The target is a cold-shock protein from Lamprocystis, a member of a family of small β-barrel proteins that bind single-stranded nucleic acids. The site lies across its β-strands and the adjoining loops, where an exposed hydrophobic patch is bordered by charged side chains, most of them basic.

Target sequence: MLTGTVKIWNADRGVGFIARDDGGHDVSVRFNALMTNGFKALTTGQRVRFLVERGERCPRADRVEPLM

The starting design is a helical minibinder of 94 residues: SKELLEGIKYWEKIFKKVAGKSPEEIVEILKENLEEAARNLYEIYLGVSEKDKDTVVNELILLDAVENGTLTPDNFANIEKILGRFVKFALRQQ

Predicted starting complex, target first:
């Protein structure tokens, strides 16, 4: 799993972006990619771990979890 | 960057296709082009300054609503204006 920081989070639509610790391009995050706890666990500055889903559109974070 | 300029050109072309059309026609054109539109929006997102990224995220949210059929009545009725404002914003990023 990769680690990073939530940098933009629109709580009304459950959409945002994660800045990757490894220096890769920001990845999008959707509300339905959260493992459990719901979108309440995400705020700007939130530390997370995640997988990157590759696709033809744009990279997305998957299995997003808060870091403790 | 080259990727930012290409993304901006793509969105200008999309707006030319949709300008003057009904909201129903605009939504259909966007649905037919969702993958490419989203890919070019992501390139614009990467290329703009941090303070401007929220504007690009709002346009990604609009495309998501088009894909899922969840446009609000106001966004549906005003979709041409919303797209035009975004293209004007994007052209300023050059």
């Amino acid at each position: 799993m990769l680690t990073g920081t939530v940098k933009i989070w629109n709580a009304d639509r459950g959409v945002g972006f994660i800045a990757r610790d490894d220096g890769g391009h920001d990845v999008s995050v959707r509300f339905n990619a959260l493992m459990t706890n719901g979108f309440k666990a995400l705020t700007t500055g939130q530390r997370v771990r995640f997988l990157v889903e590759r696709g033809e559109r744009c990279p997305r974070a998957d299995r997003v979890e808060p870091l403790m | 960057s080259k990727e930012l300029l290409e993304g901006i050109k793509y969105w200008e072309k999309i707006f030319k296709k949709v300008a003057g059309k009904s909201p129903e026609e605009i939504v259909e054109i966007l649905k037919e082009n969702l993958e490419e539109a989203a890919r070019n929006l992501y390139e614009i997102y990467l290329g703009v300054s941090e303070k401007d990224k929220d504007t690009v995220v709002n346009e990604l949210i609009l495309l998501d609503a088009v894909e899922n059929g969840t446009l609000t009545p106001d966004n549906f009725a005003n979709i041409e204006k919303i797209l035009g404002r975004f293209v004007k914003f994007a052209l300023r990023q050059q």

All structures and changes in binding described here are computed from modelled interfaces, and none is measured.

In the starting complex, binder helices 2 and 3 cover the patch. Binder Y42, Y45, V57 and L60 gather around target F17, while binder E50, D64 and E67 form salt bridges with target K7, R30 and R57, respectively. Each design is made from, and compared with, the best one so far, called the incumbent.

The first design carries I61V, which shortens a helix 3 residue resting against target N10, R13 and V15. The mutation is predicted to be neutral and is not kept. Valine still reaches target R13 and V15 but loses N10, which suggests that the lost contact contributes little. Elsewhere, binder R39 settles against target R57, and binder E67 moves its salt bridge from target R57 to R30.

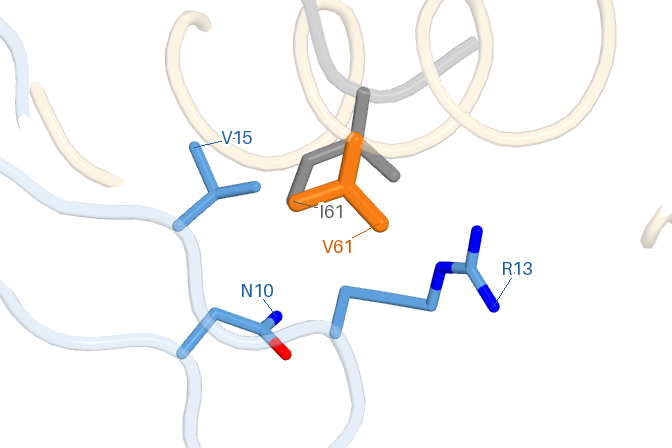
Binder I61V beside target N10, R13 and V15, with the old side chain in gray, the new one in orange and target residues in blue. The close-ups each come from a single predicted structure, whose polar contacts are dashed; a bond that most other predictions lack is treated as absent in the text.

I61L replaces the same isoleucine with an isomer, preserving the volume next to target N10, R13 and V15. Computed binding goes down, and the model finds no reliable placement for the binder. Since valine is tolerated and leucine is not, the position may need the shape of a β-branched side chain more than a particular size.

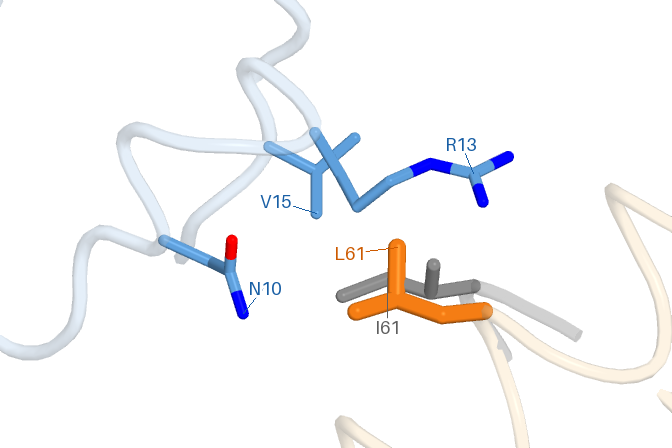
Binder I61L with target N10, R13 and V15.

Binder T70, in a loop, hydrogen-bonds to target R13, and T70V exchanges its hydroxyl for a methyl group. Computed binding is essentially unchanged, so threonine stays. Valine cannot make the hydrogen bond and only grazes the arginine. The bond appears dispensable, perhaps because water competes well for polar groups at the edge of an interface.

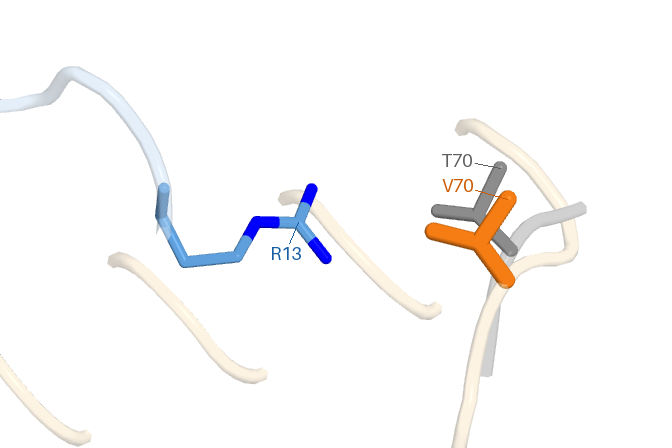
Binder T70V with target R13.

Y42I removes a helix 2 tyrosine that lies against target F17, C58 and P59 and hydrogen-bonds to the backbone of target D26. The change is computed to be unfavorable. No dependable structure of the complex emerges, but isoleucine has neither the flat ring nor the hydroxyl, so it probably gives up both packing and polar anchoring.

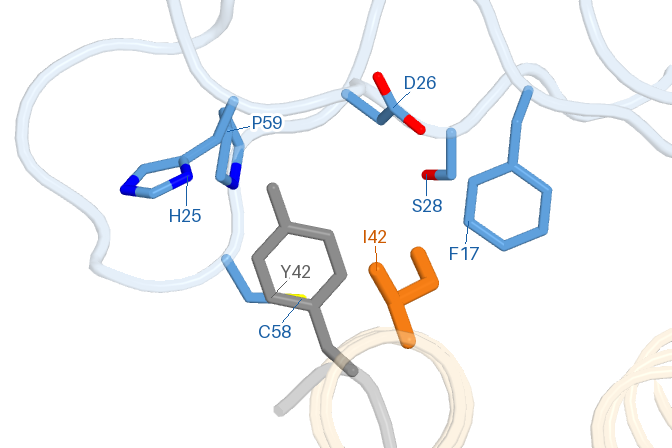
Binder Y42I among target F17, H25, D26, S28, C58 and P59.

One helical turn along, binder Y45 contacts target I8, F17 and D26 and also hydrogen-bonds to that aspartate. With Y45I, the design is predicted to bind more weakly. Its bound arrangement is uncertain. Tyrosine can span the boundary between the hydrophobic patch and an acidic neighbor, a role that a shorter, wholly nonpolar residue is unlikely to fill.

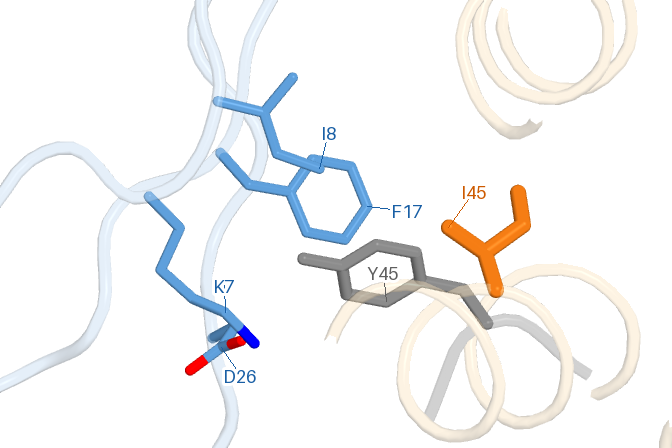
Binder Y45I with target K7, I8, F17 and D26.

K53P puts proline in helix 3, in place of a lysine that leans on target I8. This design is less likely to bind, by the model, and has no well-defined docking position. Proline lacks the long aliphatic stem of lysine and also constrains the backbone, so either lost packing or a disturbed helix could be responsible.

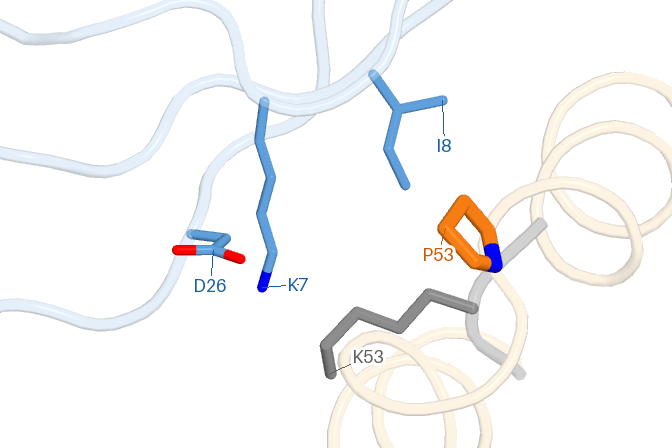
Binder K53P with target K7, I8 and D26.

Y45L offers leucine in place of the tyrosine that spans target I8, F17 and D26. The mutation is predicted to be deleterious, and the new contacts cannot be assigned with confidence. Leucine suits a helix better than isoleucine does, so the shared outcome points toward loss of the tyrosine's own interactions rather than poor helix formation.

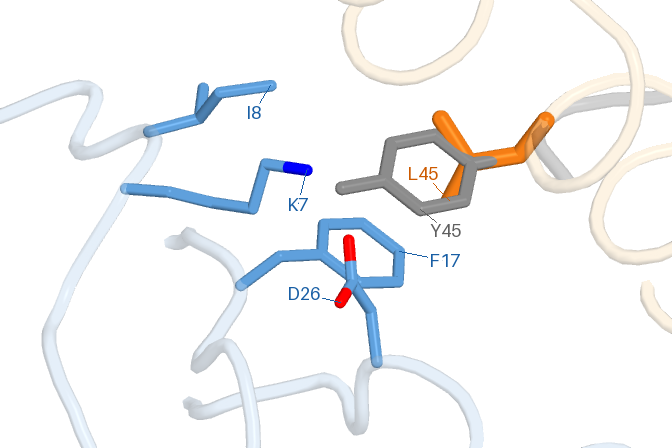
Binder Y45L, laid onto the incumbent's pose, with target K7, I8, F17 and D26.

In Y42V, a small branched residue replaces the ring that meets target F17, C58 and P59. Computed binding drops, and the model does not settle on a complex. As with isoleucine, the side chain is probably too short to fill this space, and it has no way to bond to the backbone of target D26.

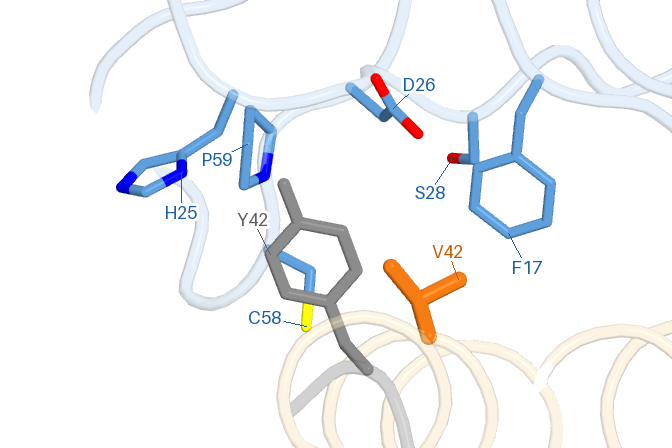
Binder Y42V among target F17, H25, D26, S28, C58 and P59.

Y45W enlarges the aromatic group next to target I8, F17 and D26. It is computed to be unfavorable, with no trustworthy bound structure. Tryptophan has a ring system and a hydrogen-bond donor, but it is bulkier and holds that donor in a different place. Together with the aliphatic variants, this suggests that binder position 45 depends on the specific geometry of tyrosine.

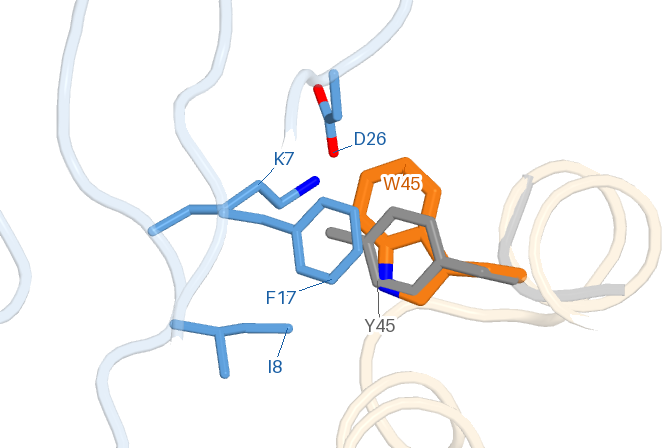
Binder Y45W, superimposed on the incumbent's pose, with target K7, I8, F17 and D26.

Y42F retains the ring that contacts target F17, C58 and P59 and deletes only the hydroxyl, the group suited to bonding with the target D26 backbone. The design is predicted to bind more weakly. Its interface is too uncertain to inspect, but so small a change implies that the hydroxyl matters and that hydrophobic bulk alone is insufficient. The starting design remains the incumbent.

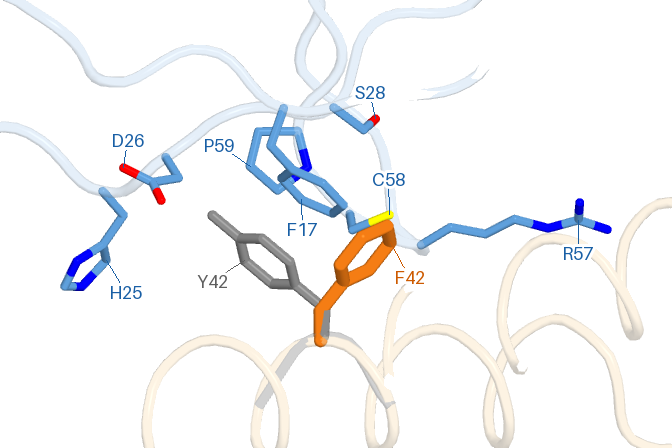
Binder Y42F, laid onto the incumbent's pose, with target F17, H25, D26, S28, R57, C58 and P59.

A38Y places a large side chain on helix 2, where alanine makes no consistent contact with the target. The mutation is predicted to be beneficial, and this design becomes the incumbent. The new tyrosine hydrogen-bonds to target R30 and lies against target R57. It probably helps by crossing a gap that alanine cannot, bringing a ring and a polar tip that both pair well with arginine.

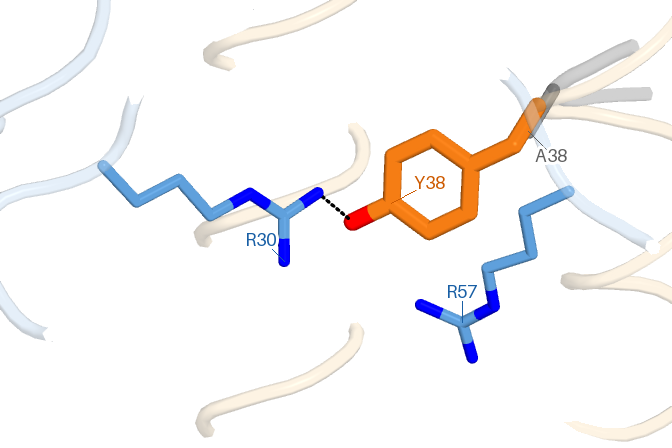
Binder A38Y with target R30 and R57.

Binder E35, on helix 2, touches target R57 and forms a salt bridge with it, but also sits near the like-charged target E56. With E35P, computed binding goes up, and the mutation is carried forward. Proline only brushes these target residues, while binder Y45 and K53 regain the contact with target I8 seen in the starting complex. Relief of charge repulsion is one possible reason. Another is a subtle reseating of the binder, since proline can be accommodated near the start of a helix.

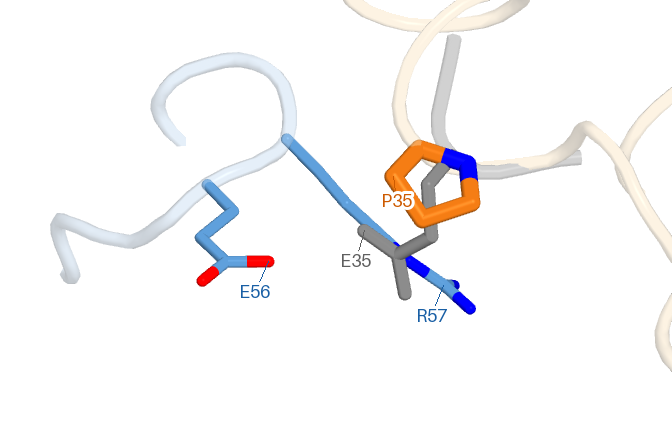
Binder E35P with target E56 and R57.

E50A truncates the helix 3 glutamate that pairs with target K7. Computed binding falls sharply. Alanine has no lasting contact with the target, and a new contact between binder P35 and target R57 does not compensate. The size of the loss suggests that this salt bridge is an important anchor at the border of the hydrophobic patch.

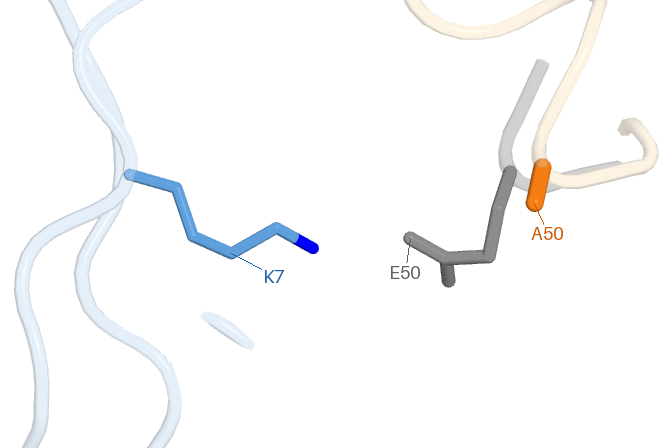
Binder E50A with target K7.

P35D returns an acid to the position where proline lightly touches target E56 and R57. The predicted effect is neutral, and the incumbent keeps proline. Aspartate contacts target R57 and forms a salt bridge with it, while lying close to target E56. Binder R39 gains a hydrogen bond to the target E56 backbone, and binder K53 leaves target I8 and approaches the like-charged target K7. These gains and losses may cancel. Because aspartate matches proline, negative charge alone cannot explain why glutamate fares less well here.

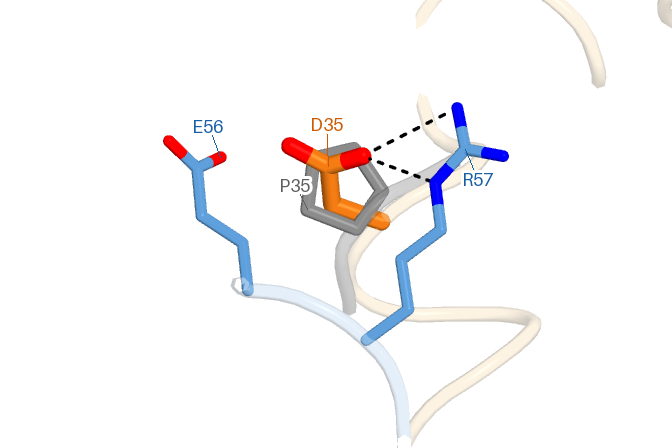
Binder P35D with target E56 and R57.

K53D reverses the charge of the lysine lying on target I8 and shortens its side chain. By the model, this design is far less likely to bind, and no credible bound arrangement is found. Aspartate offers little nonpolar surface and adds negative charge near binder E50 and D54. Both it and proline remove the lysine's stem and its positive charge, and both are poorer helix formers, so the cause is not isolated.

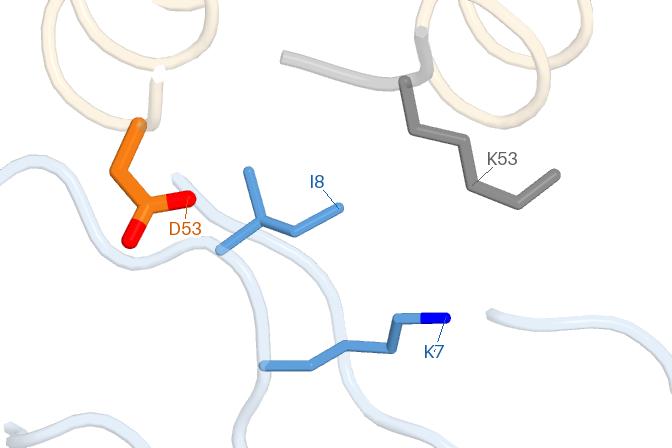
Binder K53D, placed on the incumbent's pose, with target K7 and I8.

L46A/D64E shrinks a helix 2 leucine that contacts target H25 and lengthens the helix 3 aspartate paired with target R30. The combination is computed to be strongly unfavorable and leaves the binder's placement unresolved. Lost packing on the histidine, a misaligned salt bridge or both could account for this, and neither mutation can be blamed individually.

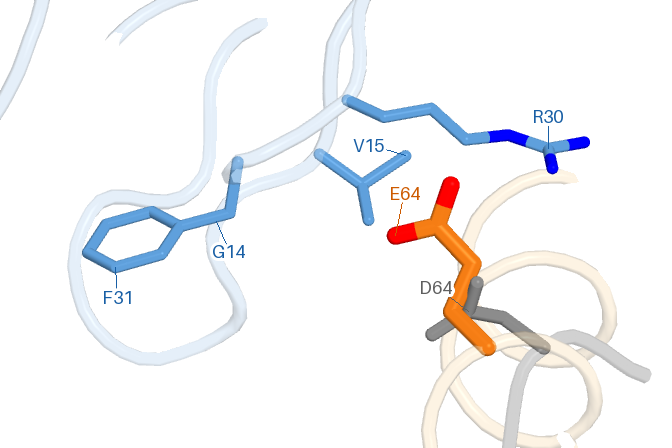
Binder D64E, from L46A/D64E, with target G14, V15, R30 and F31.

D54E adds a methylene group to a helix 3 aspartate that only just reaches target I8. The design is predicted to bind more tightly and takes over as the incumbent. Glutamate now packs against that isoleucine, and binder R39 gains a hydrogen bond to the backbone of target E56. With the charge unchanged, the likely benefit is extra reach, perhaps aided by the greater helix propensity of glutamate.

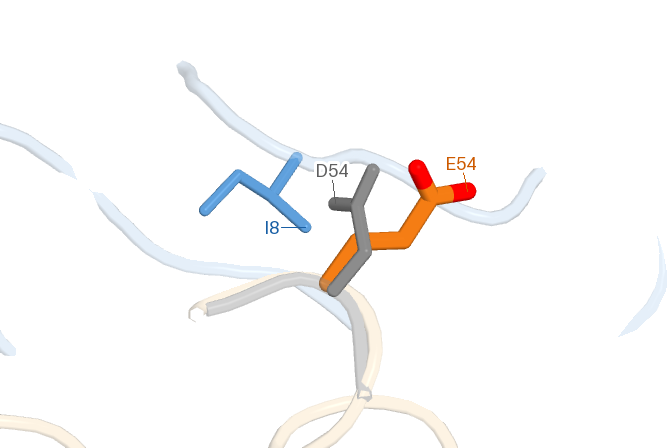
Binder D54E with target I8.

R39K/N75E alters a helix 2 arginine, which contacts target R57 and bonds to the target E56 backbone, along with a helix 4 asparagine that has no stable target contact. The pair is computed to be favorable, and both mutations are kept. Binder K39 stays against target R57 but loses the backbone bond, while binder E75 forms a salt bridge with target R13. That added charge pair is a plausible source of the gain, although neither mutation is examined alone.

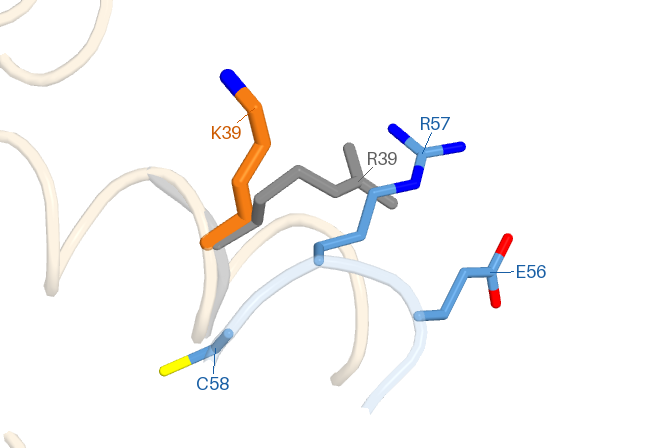
Binder R39K, from R39K/N75E, with target E56, R57 and C58.

L46H substitutes a polar ring for the leucine resting on target H25. The mutation is predicted to be highly deleterious. Histidine still touches target H25 and also reaches target D26, so the contacts themselves do not explain the loss. One possibility is the cost of partly burying a polar group without a good hydrogen-bond partner.

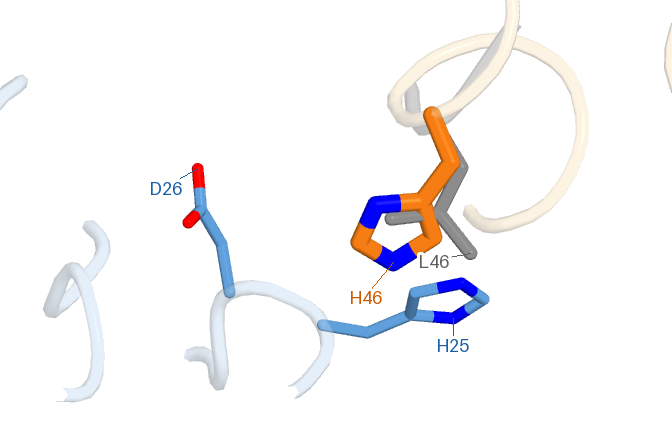
Binder L46H with target H25 and D26.

The best design overall is E35P/A38Y/R39K/D54E/N75E, which has a confidently modelled interface and is predicted to bind much more tightly than the starting design.

Its sequence is: SKELLEGIKYWEKIFKKVAGKSPEEIVEILKENLPEAYKNLYEIYLGVSEKDKETVVNELILLDAVENGTLTPDEFANIEKILGRFVKFALRQQ

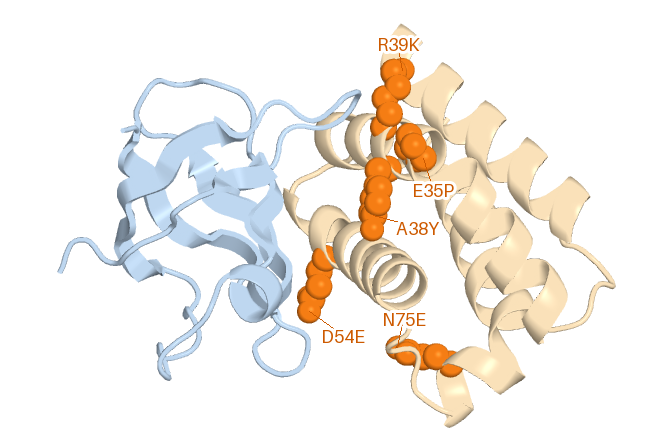
The whole final complex, with the target in pale blue, the binder in pale orange and side chains that differ from the start as orange spheres.

Against this target, the predictions favor a core built on tyrosines at binder positions 42 and 45, each covering target F17 while hydrogen-bonding to target D26. Aliphatic replacements at either position, phenylalanine at 42 and tryptophan at 45 all lower computed binding. Binder V57 and L60, which are not varied, complete the cover over target I8, V15 and F17. Around them, the model prefers a β-branched residue at binder position 61, leucine over histidine at 46, and the long stems of binder K53 and E54 against target I8. Proline and aspartate are disfavored at 53, as is the combination L46A/D64E.

At the rim, the predictions favor acids facing the target's basic residues. Binder E50 opposite target K7 has the clearest support, and in the final complex binder D64, E67 and E75 pair with target R30, R60 and R13, respectively. Tyrosine is preferred to alanine at binder position 38, although its contacts are not among the steady ones in the final complex. Proline or aspartate serves better than glutamate at 35, and position 70 accepts valine as readily as threonine. Overall, the favored binder keeps both central tyrosines, packs closely over the hydrophobic patch and surrounds it with acidic side chains that reach their basic partners.